# Mutating a nanobody against a DUF6922 protein

The target is a DUF6922 domain-containing protein from Bacteroidota: MHKGSHFIRSINPHLFWDVDISRLDAFRSRRLVIERVFSLGNTDEIRRVLKFYGKEEIIHILTNLNYLDKKTLNFAATLLHVPKEKFKCTIRKQSTPPHWDY

The starting nanobody, numbered sequentially along its chain: QVQLVETGGGLVQAGGSLRLSCAASGNISSIDLMGWYRQAPGKQRELVAAILSDGITNYADSVQGRFTISRDNAKNAVYLQMNSLTPEDTAVYFCNALILSTGDFSDLDDYWGQGTQVTVSS

Here is the predicted structure of the unmutated complex.
Amino acid sequence: MHKGSHFIRSINPHLFWDVDISRLDAFRSRRLVIERVFSLGNTDEIRRVLKFYGKEEIIHILTNLNYLDKKTLNFAATLLHVPKEKFKCTIRKQSTPPHWDY
Amino acid sequence: QVQLVETGGGLVQAGGSLRLSCAASGNISSIDLMGWYRQAPGKQRELVAAILSDGITNYADSVQGRFTISRDNAKNAVYLQMNSLTPEDTAVYFCNALILSTGDFSDLDDYWGQGTQVTVSS
Repeated sequence: MHKGSHFIRSINPHLFWDVDISRLDAFRSRRLVIERVFSLGNTDEIRRVLKFYGKEEIIHILTNLNYLDKKTLNFAATLLHVPKEKFKCTIRKQSTPPHWDY
Repeated sequence: QVQLVETGGGLVQAGGSLRLSCAASGNISSIDLMGWYRQAPGKQRELVAAILSDGITNYADSVQGRFTISRDNAKNAVYLQMNSLTPEDTAVYFCNALILSTGDFSDLDDYWGQGTQVTVSS
């Protein structure tokens, strides 16, 4: 049994209600897995993805997401010691200034 | 290398309170996430509460409002105040610490204590 298959089966399947779980692959689907677990998972599930993917990959994925809700952003920034301004989702807010709505 | 030592477990009547403590010792630079898990007989270990270095907390639904996690960063210690205990809270309680270092995957050190028994009698 591959490490990826064991890892995927260890995650709460309810986090992936909108996809076919049998098609999830830990490597190919890592962006979805990391995003979903950080956004909707509990602290134990977050700990498991940290151990599986490693801190550097998780930082890379999370900082390059176009959207993270405020709670998830605050949690991830604090946990990973990454300033919020390094997250792409905060940079997009800066690039949409209010004067464009005139 | 980090060692975690839990204290404060014991026997208590339903409705009572206990305070668990966990102190980390060893070669520690910083601890990013600390928490408490529990395992009742015949059940899998489950998250009870967790706390980040800046005080952000997370609780299991079953303990929300009854348990309070706190930490002392200077002592590398974490505490669990358990109020309004019921027999369903009977379990071995484990302290967990996660240390996030810079570098490769092996820098994610995940440490566990040996556990302390909490028994709640009716």

Every structure and outcome here comes from computation, with no affinity measured.

## 1. Asp54 and Gly103

The first variant changes aspartate 54 to asparagine in CDR2 and glycine 103 to glutamate in CDR3. Asp54 hydrogen-bonds to the target's Thr78, while Gly103 grazes its Glu56.

Predicted affinity improves, and this becomes the working design. Asn54 keeps the hydrogen bond, which needs no charge, and Glu103 finds no lasting partner. The contacts don't explain the gain.

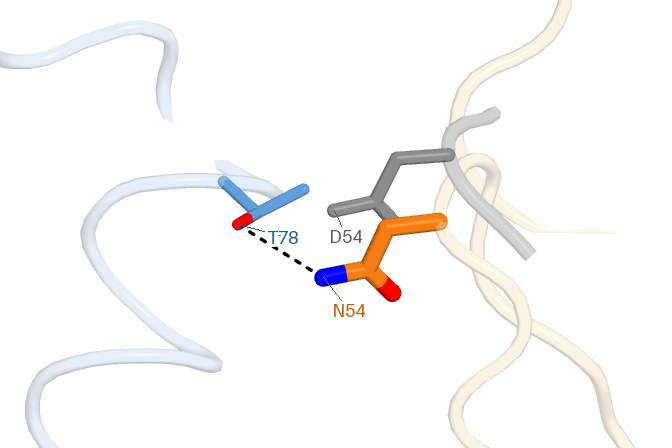
Aspartate 54 to asparagine beside the target's Thr78, with the old side chain gray, the new one orange and target residues blue. In every panel, a dashed line is a polar contact in that particular model; a bond that most other predictions lack is treated as absent in the text.

## 2. Ser101 and Asp110

In CDR3 we change serine 101 to leucine and aspartate 110 to glycine. Ser101's backbone hydrogen-bonds to the target's Lys55, and Asp110 forms salt bridges with its Arg47 and Lys51.

The pair is predicted to leave the binder holding on far less tightly, and is dropped. No reliable pose emerges. Losing the salt bridges is a plausible cause, though Leu101 may contribute.

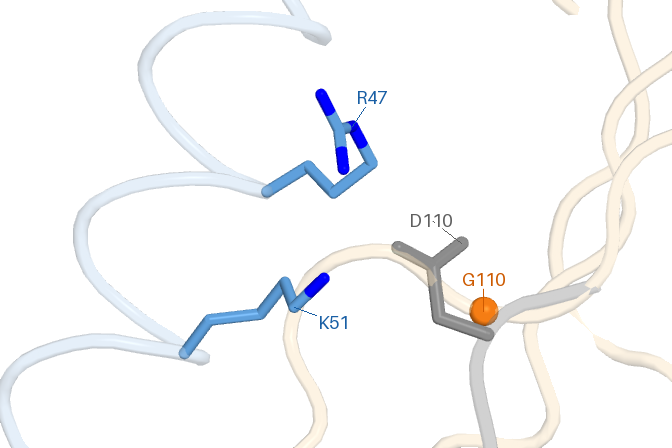
Aspartate 110 to glycine, overlaid on the earlier pose near the target's Arg47 and Lys51.

## 3. Asn96 and Leu108

Next come asparagine 96 to isoleucine and leucine 108 to tyrosine, both in CDR3. Asn96 brushes the target's Arg47, and Leu108 currently makes no consistent contact.

The complex is expected to be much looser, so we keep neither mutation. With no dependable model of it, we can't tell which is responsible.

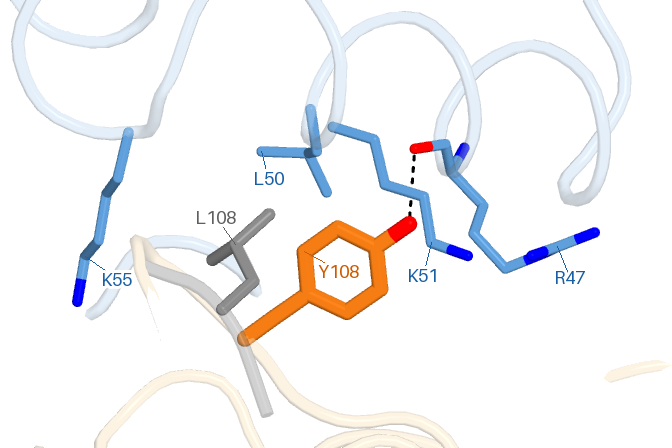
Leucine 108 to tyrosine, with the target's Arg47, Leu50, Lys51 and Lys55.

## 4. Leu100

Here we mutate leucine 100 to valine. This CDR3 leucine rests against the target's Lys55 and Leu79.

The binder's predicted hold is stronger, and Val100 joins the working design. It keeps those contacts and adds packing and a backbone hydrogen bond with the target's His81, while the binder's Glu103 gains a backbone hydrogen bond to Lys55. The shorter side chain may let the loop settle closer.

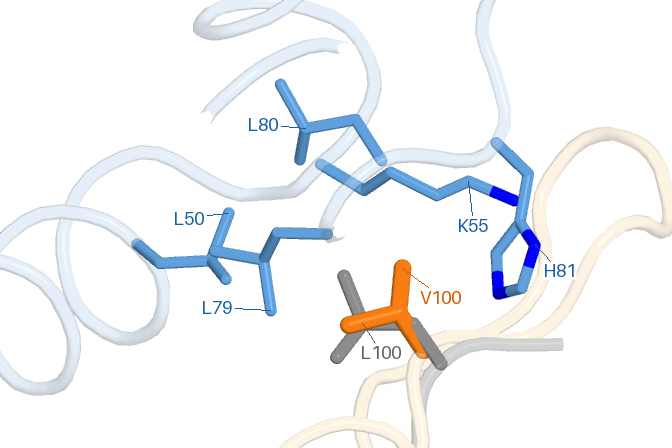
Leucine 100 to valine among the target's Leu50, Lys55, Leu79, Leu80 and His81.

## 5. Asp32 and Asn96

This variant combines aspartate 32 to histidine in CDR1 with asparagine 96 to tryptophan. Asp32 hydrogen-bonds and packs with the target's His81; Asn96 sits at the edge of its Arg47.

Computed affinity falls sharply, and we discard both. The binder's placement is uncertain, but histidine may be a poor partner for His81, or tryptophan too bulky for its spot.

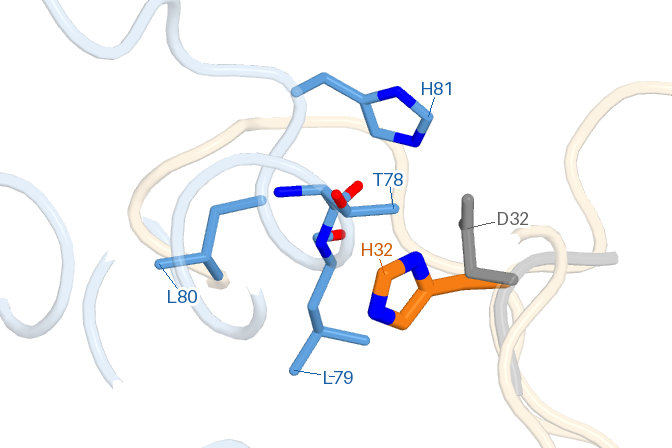
Aspartate 32 to histidine, superimposed on the earlier pose near the target's Thr78, Leu79, Leu80 and His81.

## 6. Leu98

We now try leucine 98 to phenylalanine. The CDR3 leucine lies against the target's Arg47.

The binder is predicted to bind about as tightly as before, so the working design stays. The ring extends the packing to the target's Leu50 and Lys51. There seems to be room for it, but more contact alone brings no clear gain.

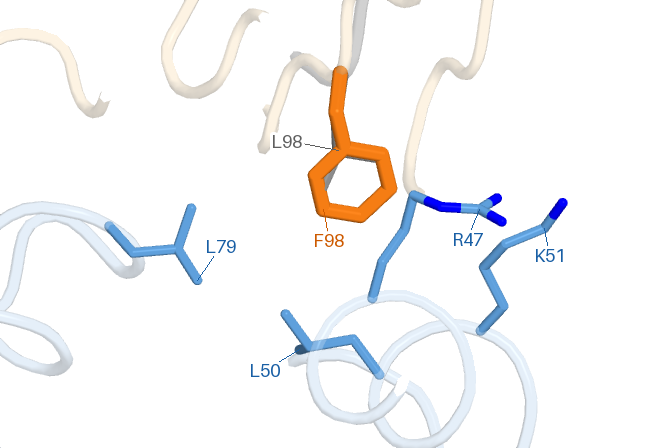
Leucine 98 to phenylalanine beside the target's Arg47, Leu50, Lys51 and Leu79.

## 7. Asp32 and Leu98

Now we pair aspartate 32 to tyrosine with leucine 98 to isoleucine. The original residues touch the target's His81 and Arg47, respectively.

This complex is expected to be far looser, and we set it aside. It has no trustworthy pose. Replacing Asp32 is again a suspect, although isoleucine's branching close to the backbone could also matter.

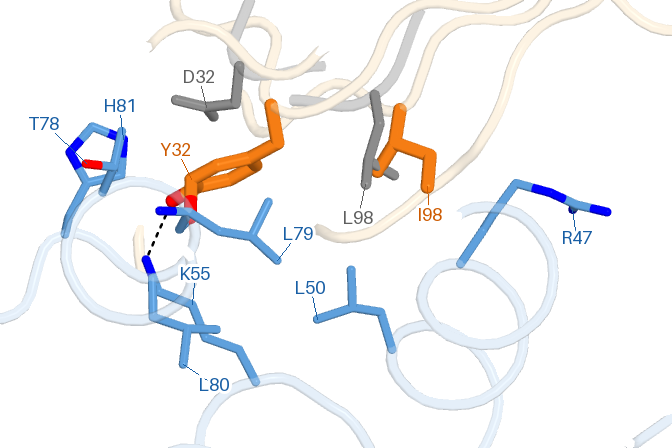
Aspartate 32 to tyrosine and leucine 98 to isoleucine, with target residues including Arg47, Leu50 and His81.

## 8. Asp32

Changing only aspartate 32 to glycine removes the side chain that hydrogen-bonds to the target's His81.

The modelled hold is much weaker, so Asp32 stays. Gly32 makes no stable contact, and new packing between the binder's Ile56 and the target's Asn74 doesn't compensate. Since glycine adds no bulk, the likely cause is the missing aspartate interaction, which would also fit variants 5 and 7.

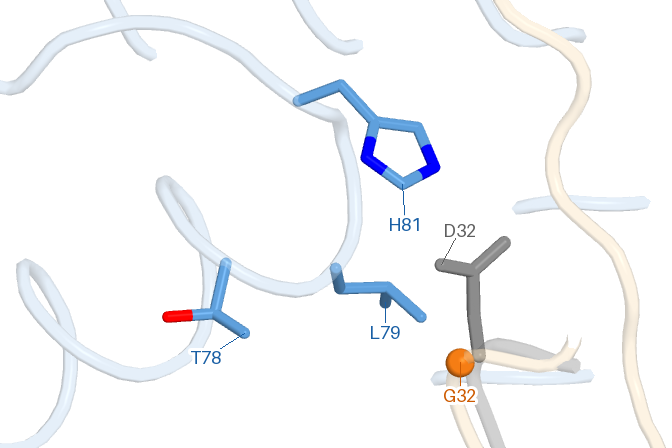
Aspartate 32 to glycine near the target's Thr78, Leu79 and His81.

## 9. Leu98 and Leu108

We combine leucine 98 to phenylalanine with leucine 108 to valine. Leu98 touches the target's Arg47, and Leu108 by now leans on its Leu50 and Lys51.

Predicted affinity rises, and both enter the working design. Phe98 spans Arg47, Leu50 and Lys51, while Val108 touches just Lys51. The binder's Ser106 gains a backbone hydrogen bond to the target's Lys55, and its Asp107 meets the target's Gly54. Phe98 alone was neutral, so the gain seems to need Val108, perhaps because it leaves room for the ring.

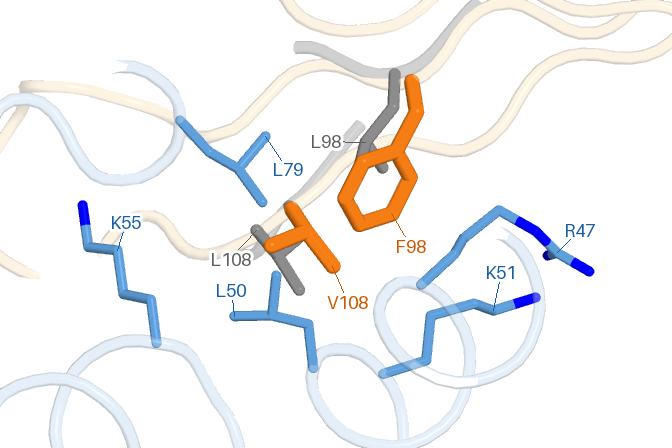
Leucine 98 to phenylalanine and leucine 108 to valine around the target's Arg47, Leu50, Lys51, Lys55 and Leu79.

## 10. Ser53 and Ser101

The mutations are serine 53 to glycine in CDR2 and serine 101 to alanine. Ser53 skims the target's Thr78, and Ser101's backbone bonds to its Lys55.

The binder is predicted to bind less tightly, so both serines remain. Gly53 loses its light contact. Ala101 keeps its backbone bond, but those from the binder's Glu103 and Ser106 to Lys55 disappear. One serine or both may help hold the loops in shape.

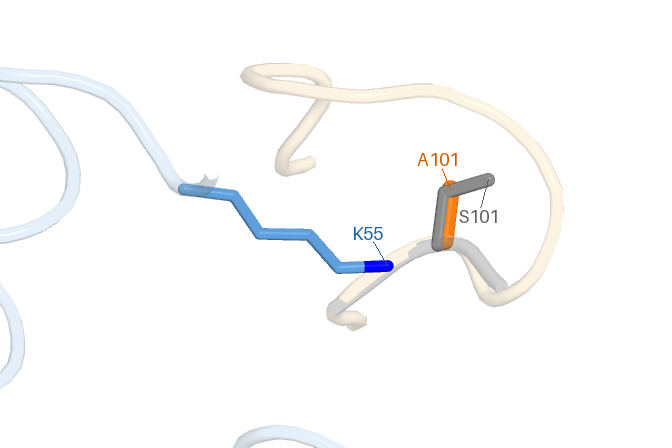
Serine 101 to alanine next to the target's Lys55.

## 11. Phe105

In CDR3 we change phenylalanine 105 to arginine, at a spot that only just reaches the target's Glu56.

The modelled complex is about the same in strength, and we keep Phe105. Arginine could in principle pair with glutamate, but it stays just as peripheral and forms no salt bridge.

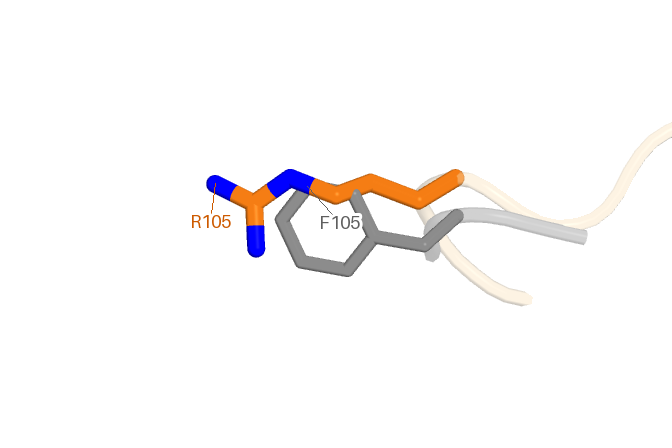
Phenylalanine 105 to arginine, with no target residue near enough to draw.

## 12. Asn58

Next is asparagine 58 to tyrosine in CDR2. Asn58 nestles against the target's Asn42 and Thr43, hydrogen-bonding to the latter's side chain and backbone.

The predicted hold is essentially unchanged, so the working design keeps Asn58. Tyrosine gives up the hydrogen bonds and packs against the target's Thr43 and Phe75, apparently an even trade.

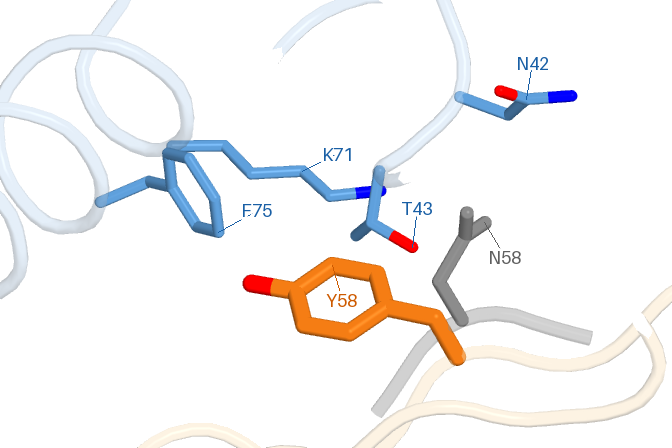
Asparagine 58 to tyrosine with the target's Asn42, Thr43, Lys71 and Phe75.

## 13. Asn96

This time we change asparagine 96 to phenylalanine on its own. Asn96 has only glancing contact with the target's Arg47.

Computed affinity drops steeply, and we reject the mutation. Phe96 finds no regular partner, the binder's Phe98 loses the target's Lys51, and its Val100 loses His81. Asn96 may support CDR3's shape in a way larger hydrophobic residues cannot, consistent with variants 3 and 5.

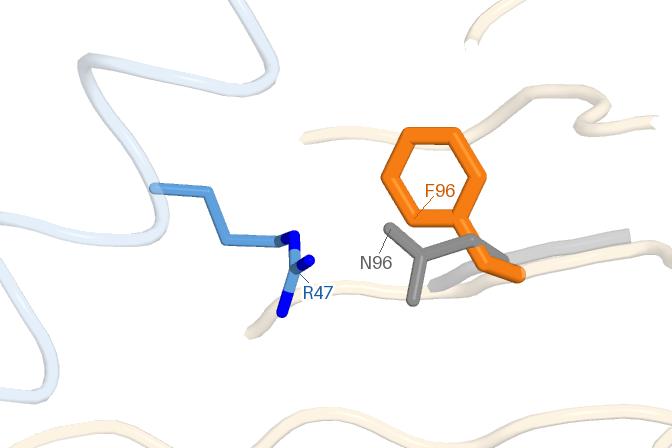
Asparagine 96 to phenylalanine near the target's Arg47.

## 14. Ala50 and Leu52

In CDR2 we change alanine 50 to glutamine and leucine 52 to threonine. Ala50 sits against the target's Thr43, and Leu52 against its Phe75, Thr78 and Leu79.

The binder is expected to bind far more weakly, and neither is kept. No convincing pose is found. Glutamine may crowd Thr43, while the smaller, polar threonine may cover the hydrophobic patch poorly.

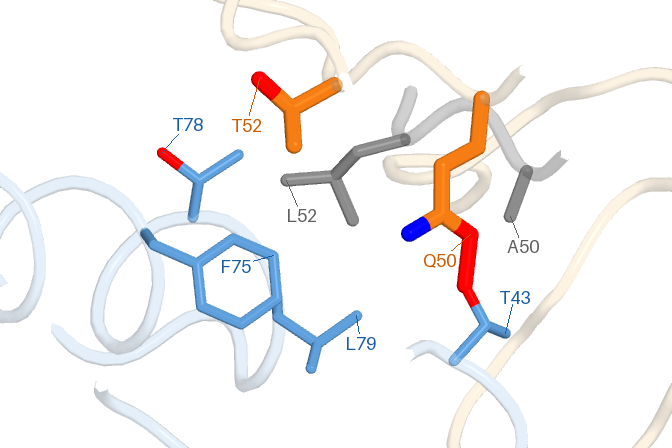
Alanine 50 to glutamine and leucine 52 to threonine facing the target's Thr43, Phe75, Thr78 and Leu79.

## 15. Val100 and Glu103

We try valine 100 to isoleucine with glutamate 103 to asparagine. Val100 touches the target's Lys55, Leu79, Leu80 and His81, and Glu103's backbone bonds to Lys55.

The complex is predicted to be looser, so the working design stands. Asn103 preserves the backbone bond, but Ile100 trades Leu80 and His81 for the target's Leu50. Like the earlier leucine, it may be too large to settle beside His81, though Asn103 could share the blame.

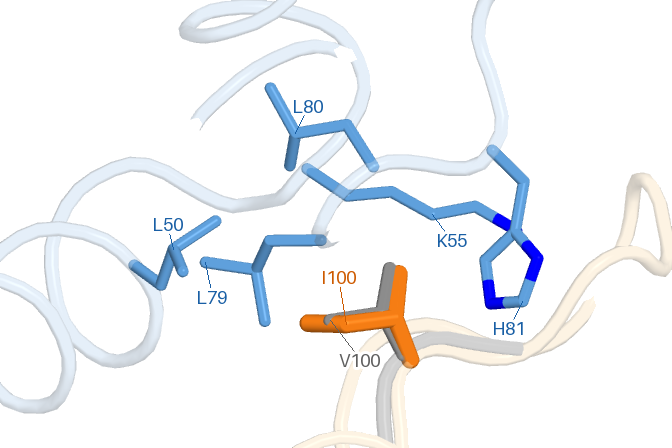
Valine 100 to isoleucine among the target's Leu50, Lys55, Leu79, Leu80 and His81.

## 16. Leu33 and Asp110

This variant carries leucine 33 to valine in CDR1 and aspartate 110 to glutamate. Leu33 presses on the target's Thr43, and Asp110 pairs with its Arg47 and Lys51.

The modelled hold is far weaker, and we drop both. Glu110 retains the salt bridges but stops packing against Lys51, and Val33 hardly reaches Thr43. The binder's Leu52 also loses the target's Leu79. Preserving charge seems insufficient when side-chain lengths change.

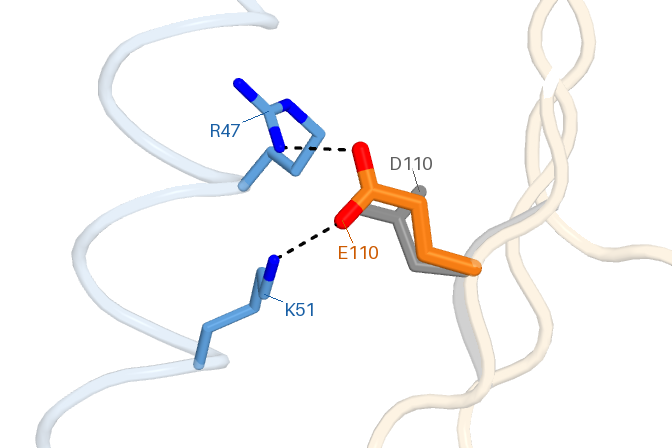
Aspartate 110 to glutamate with the target's Arg47 and Lys51.

## 17. Leu52 and Thr102

Here we mutate leucine 52 to valine and, in CDR3, threonine 102 to serine. Leu52 covers the target's Phe75, Thr78 and Leu79, while Thr102 touches its His81.

Predicted affinity is reduced, so neither is adopted. Val52 reaches only Phe75, and Ser102 slips off His81. Both shorter side chains give up packing, and either could account for the decline.

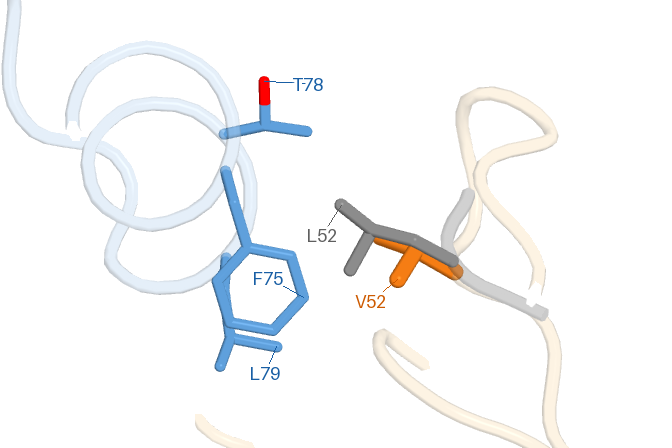
Leucine 52 to valine beside the target's Phe75, Thr78 and Leu79.

## What this target wants

The best design is variant 9, carrying Asn54, Phe98, Val100, Glu103 and Val108. Its modelled interface is confident, and it is predicted to bind far better than the starting nanobody.

Its sequence: QVQLVETGGGLVQAGGSLRLSCAASGNISSIDLMGWYRQAPGKQRELVAAILSNGITNYADSVQGRFTISRDNAKNAVYLQMNSLTPEDTAVYFCNAFIVSTEDFSDVDDYWGQGTQVTVSS

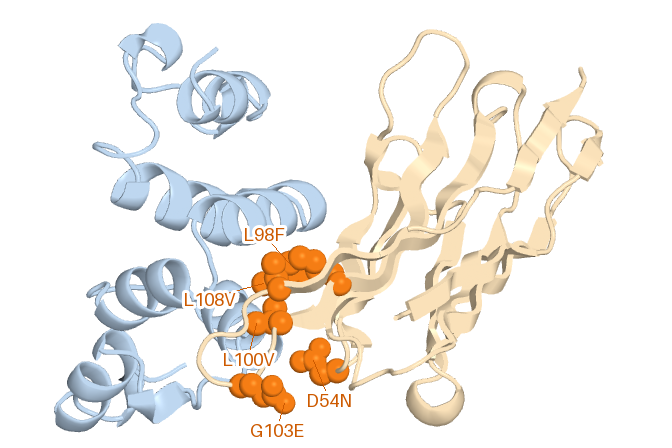
The whole complex, with the target pale blue, the binder pale orange and side chains that differ from the start as orange spheres.

The predictions favor a binder with Asp32 hydrogen-bonding to the target's His81 and compact Val100 packed alongside. Along the target's Arg47, Leu50 and Lys51, they favor Phe98 paired with the small Val108, with Asp110 supplying salt bridges. CDR3 backbone hydrogen bonds to the target's Lys55 make loop shape look important too.

Elsewhere, the favored binder covers the target's Phe75, Thr78 and Leu79 with hydrophobic Leu52, offers Thr78 a hydrogen bond from Asn54, and fits Leu33 and small Ala50 against Thr43. Its framework Tyr37, Leu47 and Trp112 meet the target's Asn42, Asp44 and Arg47, though these were never varied. Binder positions 58 and 105 tolerate the substitutions tried.

The clearest things to avoid in the binder are removing Asp32 and putting a large hydrophobic residue at 96. Shortening Leu33 or Leu52, enlarging Ala50 or Val100, and replacing Ser101 or Asp110 also look unfavorable, although that evidence comes from paired mutations.